Engineer: The target is the signal recognition particle 9 kDa protein: MYIEDWDEFYDKSEQLYRTDPKRTRFSFKFRHVEGKVVLKVTNDTVNLKFQTDKENDFKRIDQINSLFFRLTTEQ

The starting nanobody, numbered sequentially rather than by an antibody scheme, is: EVQLLESGGGLVQPGGSLRLSCAASGRTSSIIPTGWFRQAPGKGREFVATISWILGSTYYGDSVKGRFTISRDNSKNTAYLQMNSLRAEDTAVYYCAARVAITRDDGEYGPEKYWGQGTQVTVSS

Modelled complex:
Amino acid sequence: MYIEDWDEFYDKSEQLYRTDPKRTRFSFKFRHVEGKVVLKVTNDTVNLKFQTDKENDFKRIDQINSLFFRLTTEQ
Amino acid sequence: EVQLLESGGGLVQPGGSLRLSCAASGRTSSIIPTGWFRQAPGKGREFVATISWILGSTYYGDSVKGRFTISRDNSKNTAYLQMNSLRAEDTAVYYCAARVAITRDDGEYGPEKYWGQGTQVTVSS
């Protein structure tokens, strides 16, 4: 499921982890021809996706990575 | 086999400082330290600090913000945690965490894959 709004994607990704921490993880893929990055957060049943633009791609990758560091290292 | 080695722990008086280091050792240097968490006796794990992968943005747990500073030396594949103004409540085993370095255009980047054995920090008079 593609989510168009960053804040919604971030919040739903956190919610998915808190509901199913054992299986929830993130990944990303560069689409070099389009100059875009697709972020994915999934637990194998739910698939959340967000497509960045070139202006924000590193920022968004860093934001989701830091979110998951915090989530996985807290109780 | 890859190991994370935390160092720099010890006994310190309140108000003192310590600097923790985390370095990857073993057959590969593709493992990058990304942050720290701690666990005090009788408590769950507490997030301490992380440094973001690409832009180097730093994030801190509320209990340590303003007192602790995370940094990374990419040439040494080492992360550091400078701990200032230490308090009794900072007493804990401190763990660093690491992940596999980004080497491809795409990949799966889940929870930090490698954790060290921890280093004890004790803040007491």

How does it sit?

Analyst: Every structure and outcome here is computed, not measured. Binder CDR3 pairs its backbone with the target strand from F26 to F30. CDR2 meets the target helix around F58 and D62, while binder F47, T50 and A97 gather around target F69.

Engineer: The first step pairs I32L in CDR1 with G56N in CDR2. I32 has no stable contact, and G56 only grazes target D62. What happens?

Analyst: The pair comes out ahead in the prediction and becomes the baseline. Neither position gains a contact. Elsewhere, binder F37 and R99 reach target F69 and binder E108 hydrogen-bonds to target S27, while contacts with target H32 and Q75 are lost. The benefit may be indirect, and neither substitution can be credited alone.

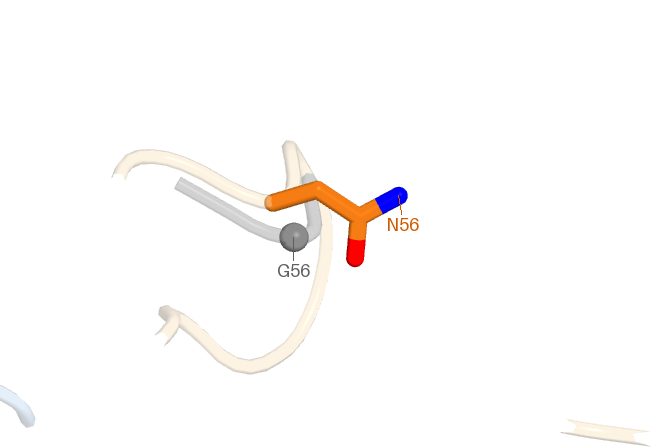
G56N, with no target residue near enough to draw; close-ups show old side chains in gray, new ones in orange and target residues in blue. Here and below, any dashes link polar atoms that lie close in one sampled model; some don't hold up in repeat predictions, and the text doesn't count them.

Engineer: What about P111L in CDR3, where the proline now rests against target F26?

Analyst: It is predicted to strengthen binding, so it is kept. Leucine also rests against F26, so the contacts don't explain the gain. A more adaptable hydrophobic side chain may simply fit better.

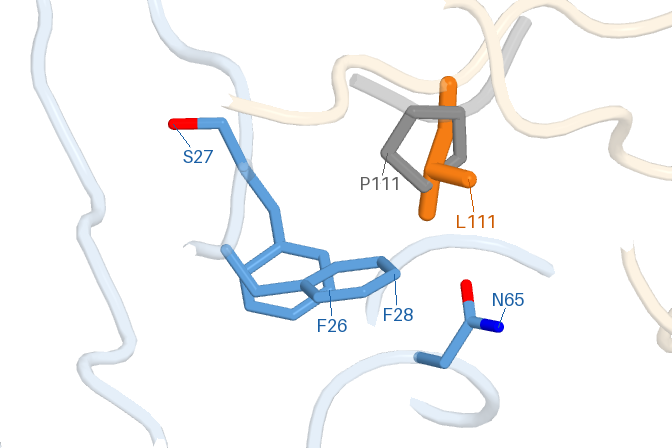
P111L with target F26, S27, F28 and N65.

Engineer: And P33L in CDR1? That proline touches target N65.

Analyst: The predicted effect is large and positive, and L33 joins the baseline. It touches target N65, S66 and F69, and binder L111 now reaches target F28, although CDR2 loses backbone hydrogen bonds to D62. Leucine probably fills space along the helix that proline leaves open.

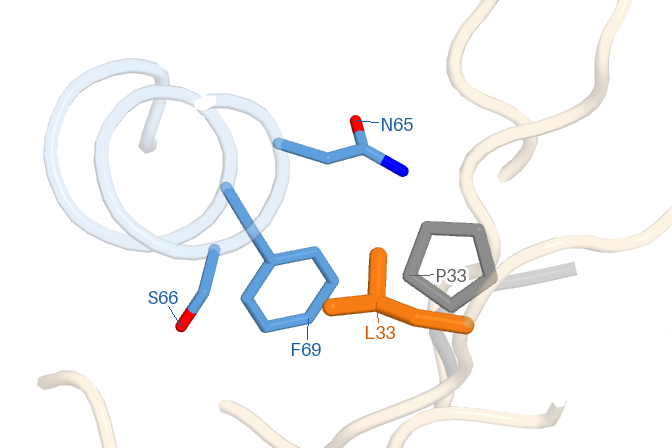
P33L with target N65, S66 and F69.

Engineer: Take L55R with L111Y. L55 lies against target F58, K59 and D62, and L111 against F26, F28 and N65.

Analyst: Together they are expected to hurt a great deal, and both are dropped. R55 keeps its neighbours and adds a salt bridge to D62, but Y111 only brushes F26 and T72, and binder L32 loses a contact with target F28. Tyrosine may be too bulky for the leucine's site, though the pairing leaves the blame uncertain.

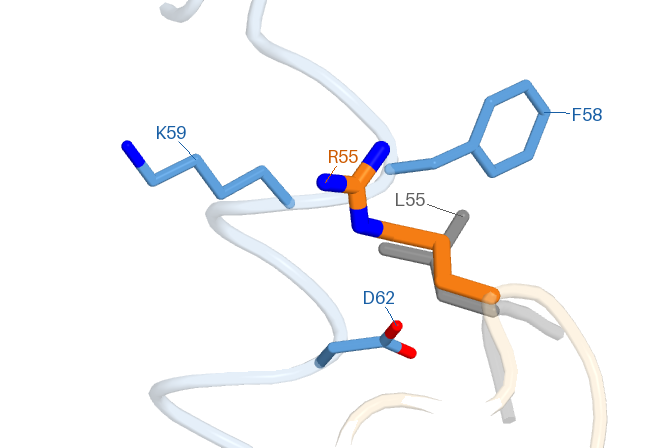
L55R with target F58, K59 and D62.

Engineer: How about S52T with I54R in CDR2? S52 hydrogen-bonds to target D62, and I54 touches F58 and D62.

Analyst: The prediction is essentially unchanged, so the baseline stays. T52 keeps the hydrogen bond and leans on D62. R54 touches only F58, forming no salt bridge despite the nearby acid.

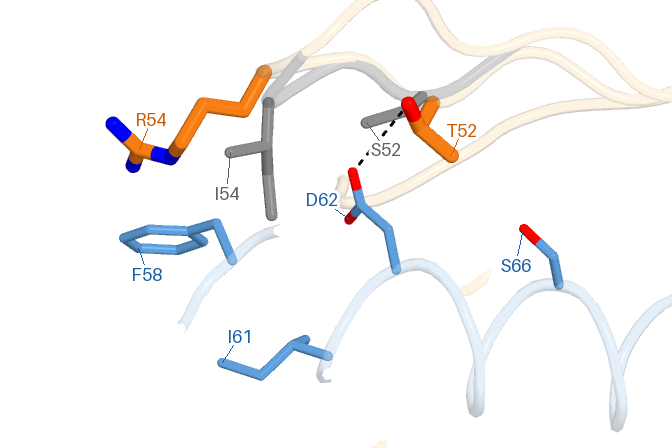
S52T and I54R with target F58, I61, D62 and S66.

Engineer: And S52T alone, at that hydrogen bond to target D62?

Analyst: It comes out level and isn't kept. Threonine preserves the hydroxyl and adds contact with D62, but binder L33 loses target S66 and binder I54 loses D62. The changes may cancel.

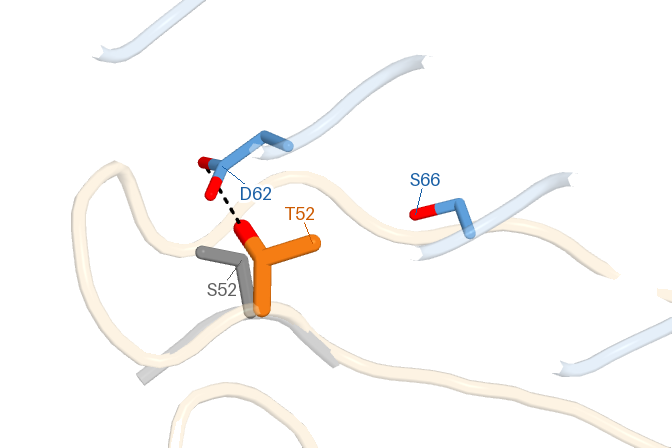
S52T with target D62 and S66.

Engineer: What does K113F do in CDR3? The lysine touches target F69 and Q75, and hydrogen-bonds to T72 and the F69 backbone.

Analyst: No real change is predicted, and lysine stays. Phenylalanine gives up the hydrogen bonds but lies against F69 and T72, so nonpolar contact may compensate.

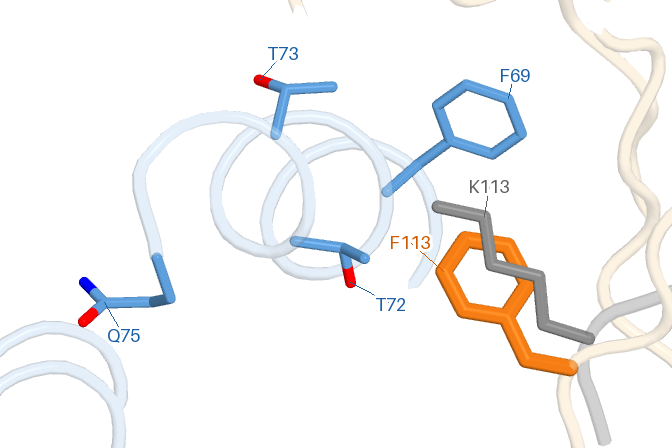
K113F with target F69, T72, T73 and Q75.

Engineer: And G110Q, where the CDR3 glycine skims target F26 and S27?

Analyst: The predicted effect is neutral, leaving the baseline alone. Glutamine also just skims them, so it seems to add little, although binder R99 picks up target F68.

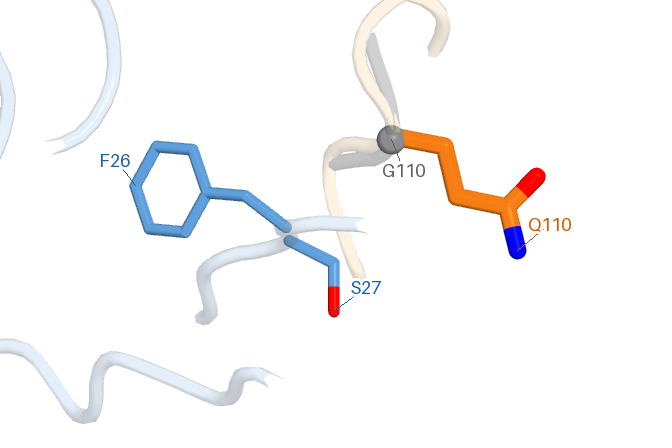
G110Q with target F26 and S27.

Engineer: What about L55I, replacing the leucine against target F58, K59 and D62?

Analyst: It is expected neither to help nor to hurt, and leucine remains. Isoleucine retains only D62, which suggests this position's other contacts are dispensable.

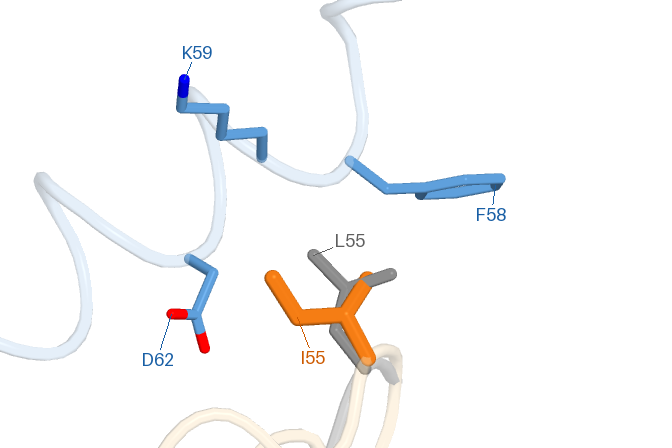
L55I with target F58, K59 and D62.

Engineer: Consider G35A in CDR1. The glycine makes only slight contact with target F69.

Analyst: That comes out behind in the prediction and is discarded. Alanine presses on F69, but binder T50 loses that ring and binder F37 shifts from target T73 to T72. Even a methyl group may crowd the site.

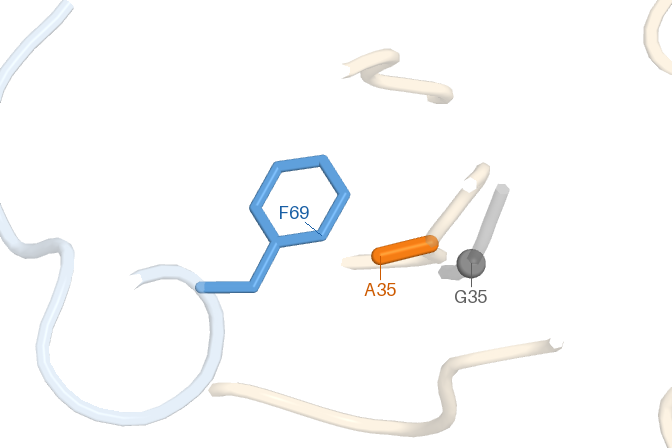
G35A with target F69.

Engineer: And E108Q in CDR3? The glutamate touches and hydrogen-bonds to target S27, and forms a salt bridge with K40.

Analyst: This is predicted to weaken binding, so glutamate stays. Glutamine keeps the S27 hydrogen bond and touches K29, but the salt bridge disappears. With the shapes so similar, the missing charge is the likely cause.

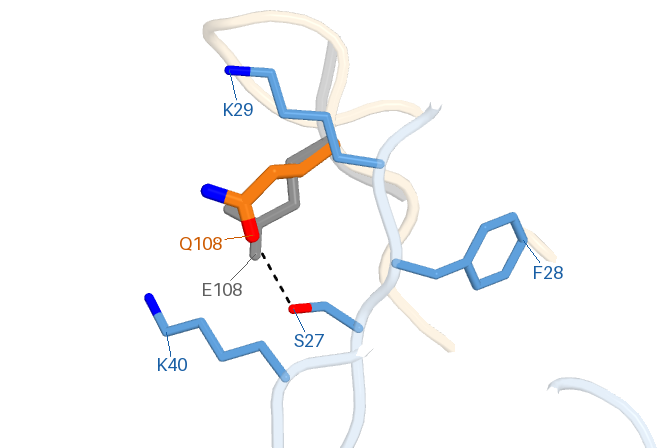
E108Q with target S27, F28, K29 and K40.

Engineer: How does I54F fare, replacing the isoleucine on target F58 and D62?

Analyst: It roughly ties with the baseline in the prediction and isn't adopted. F54 adds target I61 and a backbone hydrogen bond to D62, while binder L55 stops packing against F58 and D62. The loop appears to trade one contact for another.

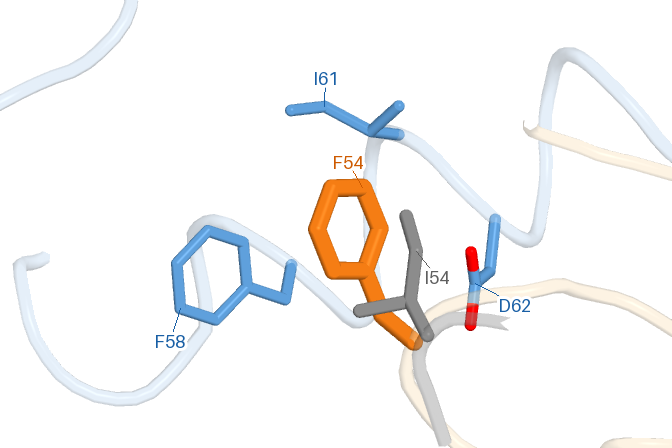
I54F with target F58, I61 and D62.

Engineer: And G35S, at the glycine just grazing target F69?

Analyst: It falls far behind in the prediction and is rejected. The complex can't be modelled reliably, so there are no contacts to interpret. Given the alanine result, space is probably tight, and a hydroxyl may suit this nonpolar spot even less.

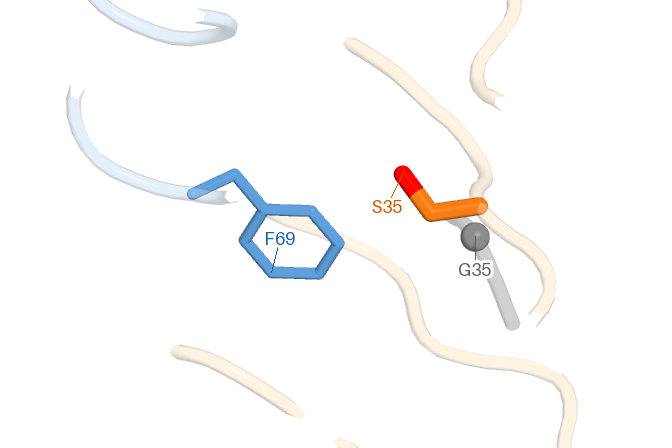
G35S with target F69.

Engineer: What about T50V in CDR2, where threonine sits against target F69?

Analyst: The predicted effect is negligible, and threonine stays. Valine has a similar shape and keeps the contact, so the hydroxyl seems unnecessary.

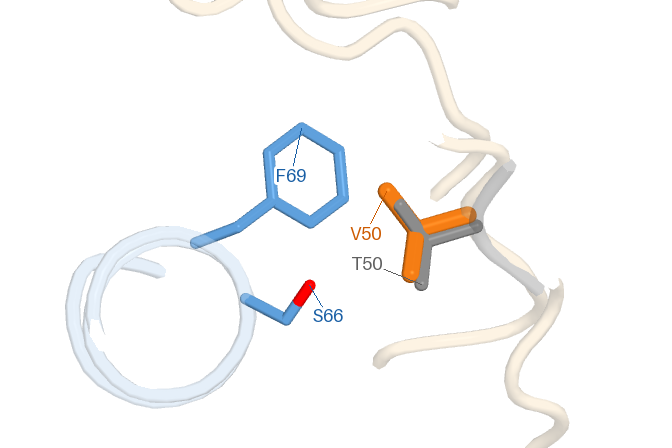
T50V with target S66 and F69.

Engineer: And Y109R in CDR3? In the baseline, the tyrosine pairs its backbone with target F28 and lies against F28 and F30.

Analyst: That substitution is expected to hurt and isn't kept. Arginine preserves both interactions with F28 but loses F30, and binder R104 comes near the like-charged target R25. An aromatic ring probably covers the two phenylalanines better than a charged chain.

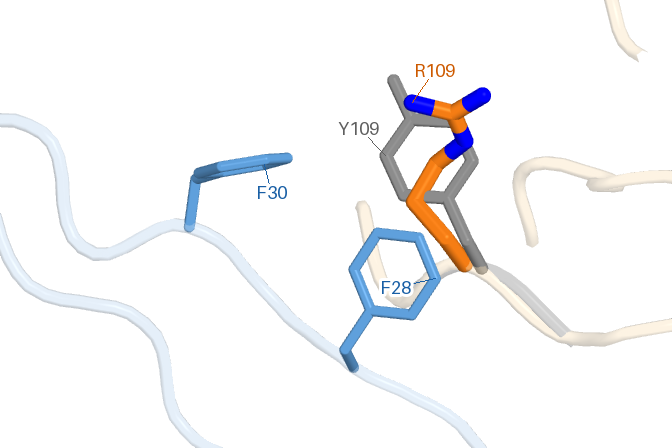
Y109R with target F28 and F30.

Engineer: What about L32W with T50Y? L32 touches target F28, and T50 touches F69.

Analyst: The predicted effect is negative, so neither is retained. W32 extends to target F58 and I61, and Y50 adds packing and a hydrogen bond at S66. However, binder I54 loses target D62 and binder L55 loses K59. The added bulk may displace CDR2, but the contacts give no clear explanation and neither substitution is isolated.

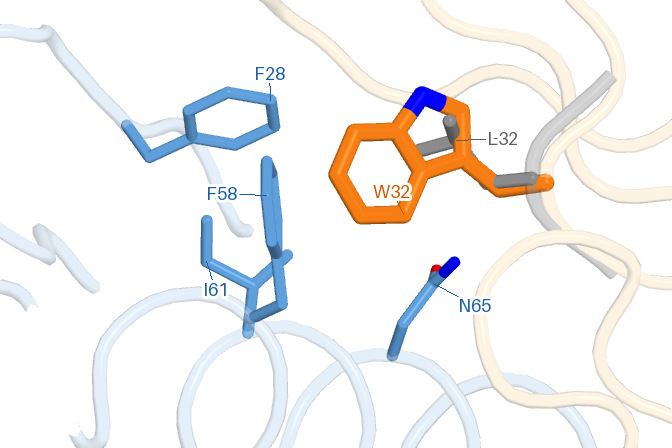
L32W with target F28, F58, I61 and N65.

Engineer: Which design is best overall?

Analyst: The one carrying I32L, P33L, G56N and P111L. It comes out far ahead of the start in the prediction, with moderate confidence in its interface: EVQLLESGGGLVQPGGSLRLSCAASGRTSSILLTGWFRQAPGKGREFVATISWILNSTYYGDSVKGRFTISRDNSKNTAYLQMNSLRAEDTAVYYCAARVAITRDDGEYGLEKYWGQGTQVTVSS

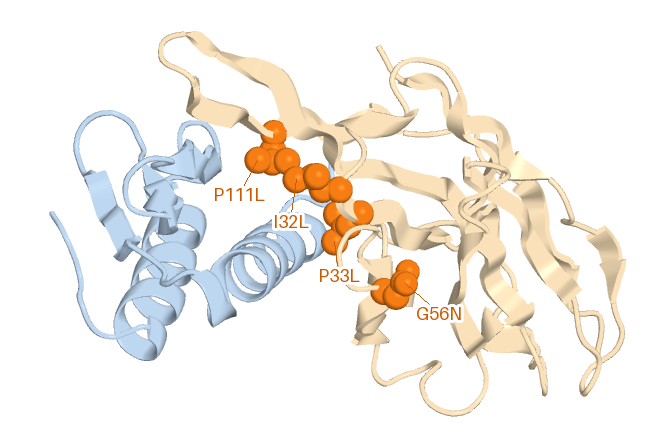
The whole final complex, with the target in pale blue, the binder in pale orange and side chains that differ from the start as orange spheres.

Engineer: So what does this target want from a binder?

Analyst: The predictions favor well-fitted hydrophobic side chains on two patches. On the helix, binder L33 covers target N65, S66 and F69, with F37, F47, T50 and A97 also surrounding F69 and glycine at 35 apparently leaving room. On the strand, they favor leucine at binder 111 against target F26 and F28, tyrosine at 109 over F28 and F30, and a negative charge at 108 for target K40.

Binder positions 52, 54, 55, 110 and 113 tolerate some change without predicted gain. The predictions argue against alanine or serine at 35, removing the charge at 108, arginine at 109, and the bulkier pairs L55R with L111Y and L32W with T50Y, even where these add contacts.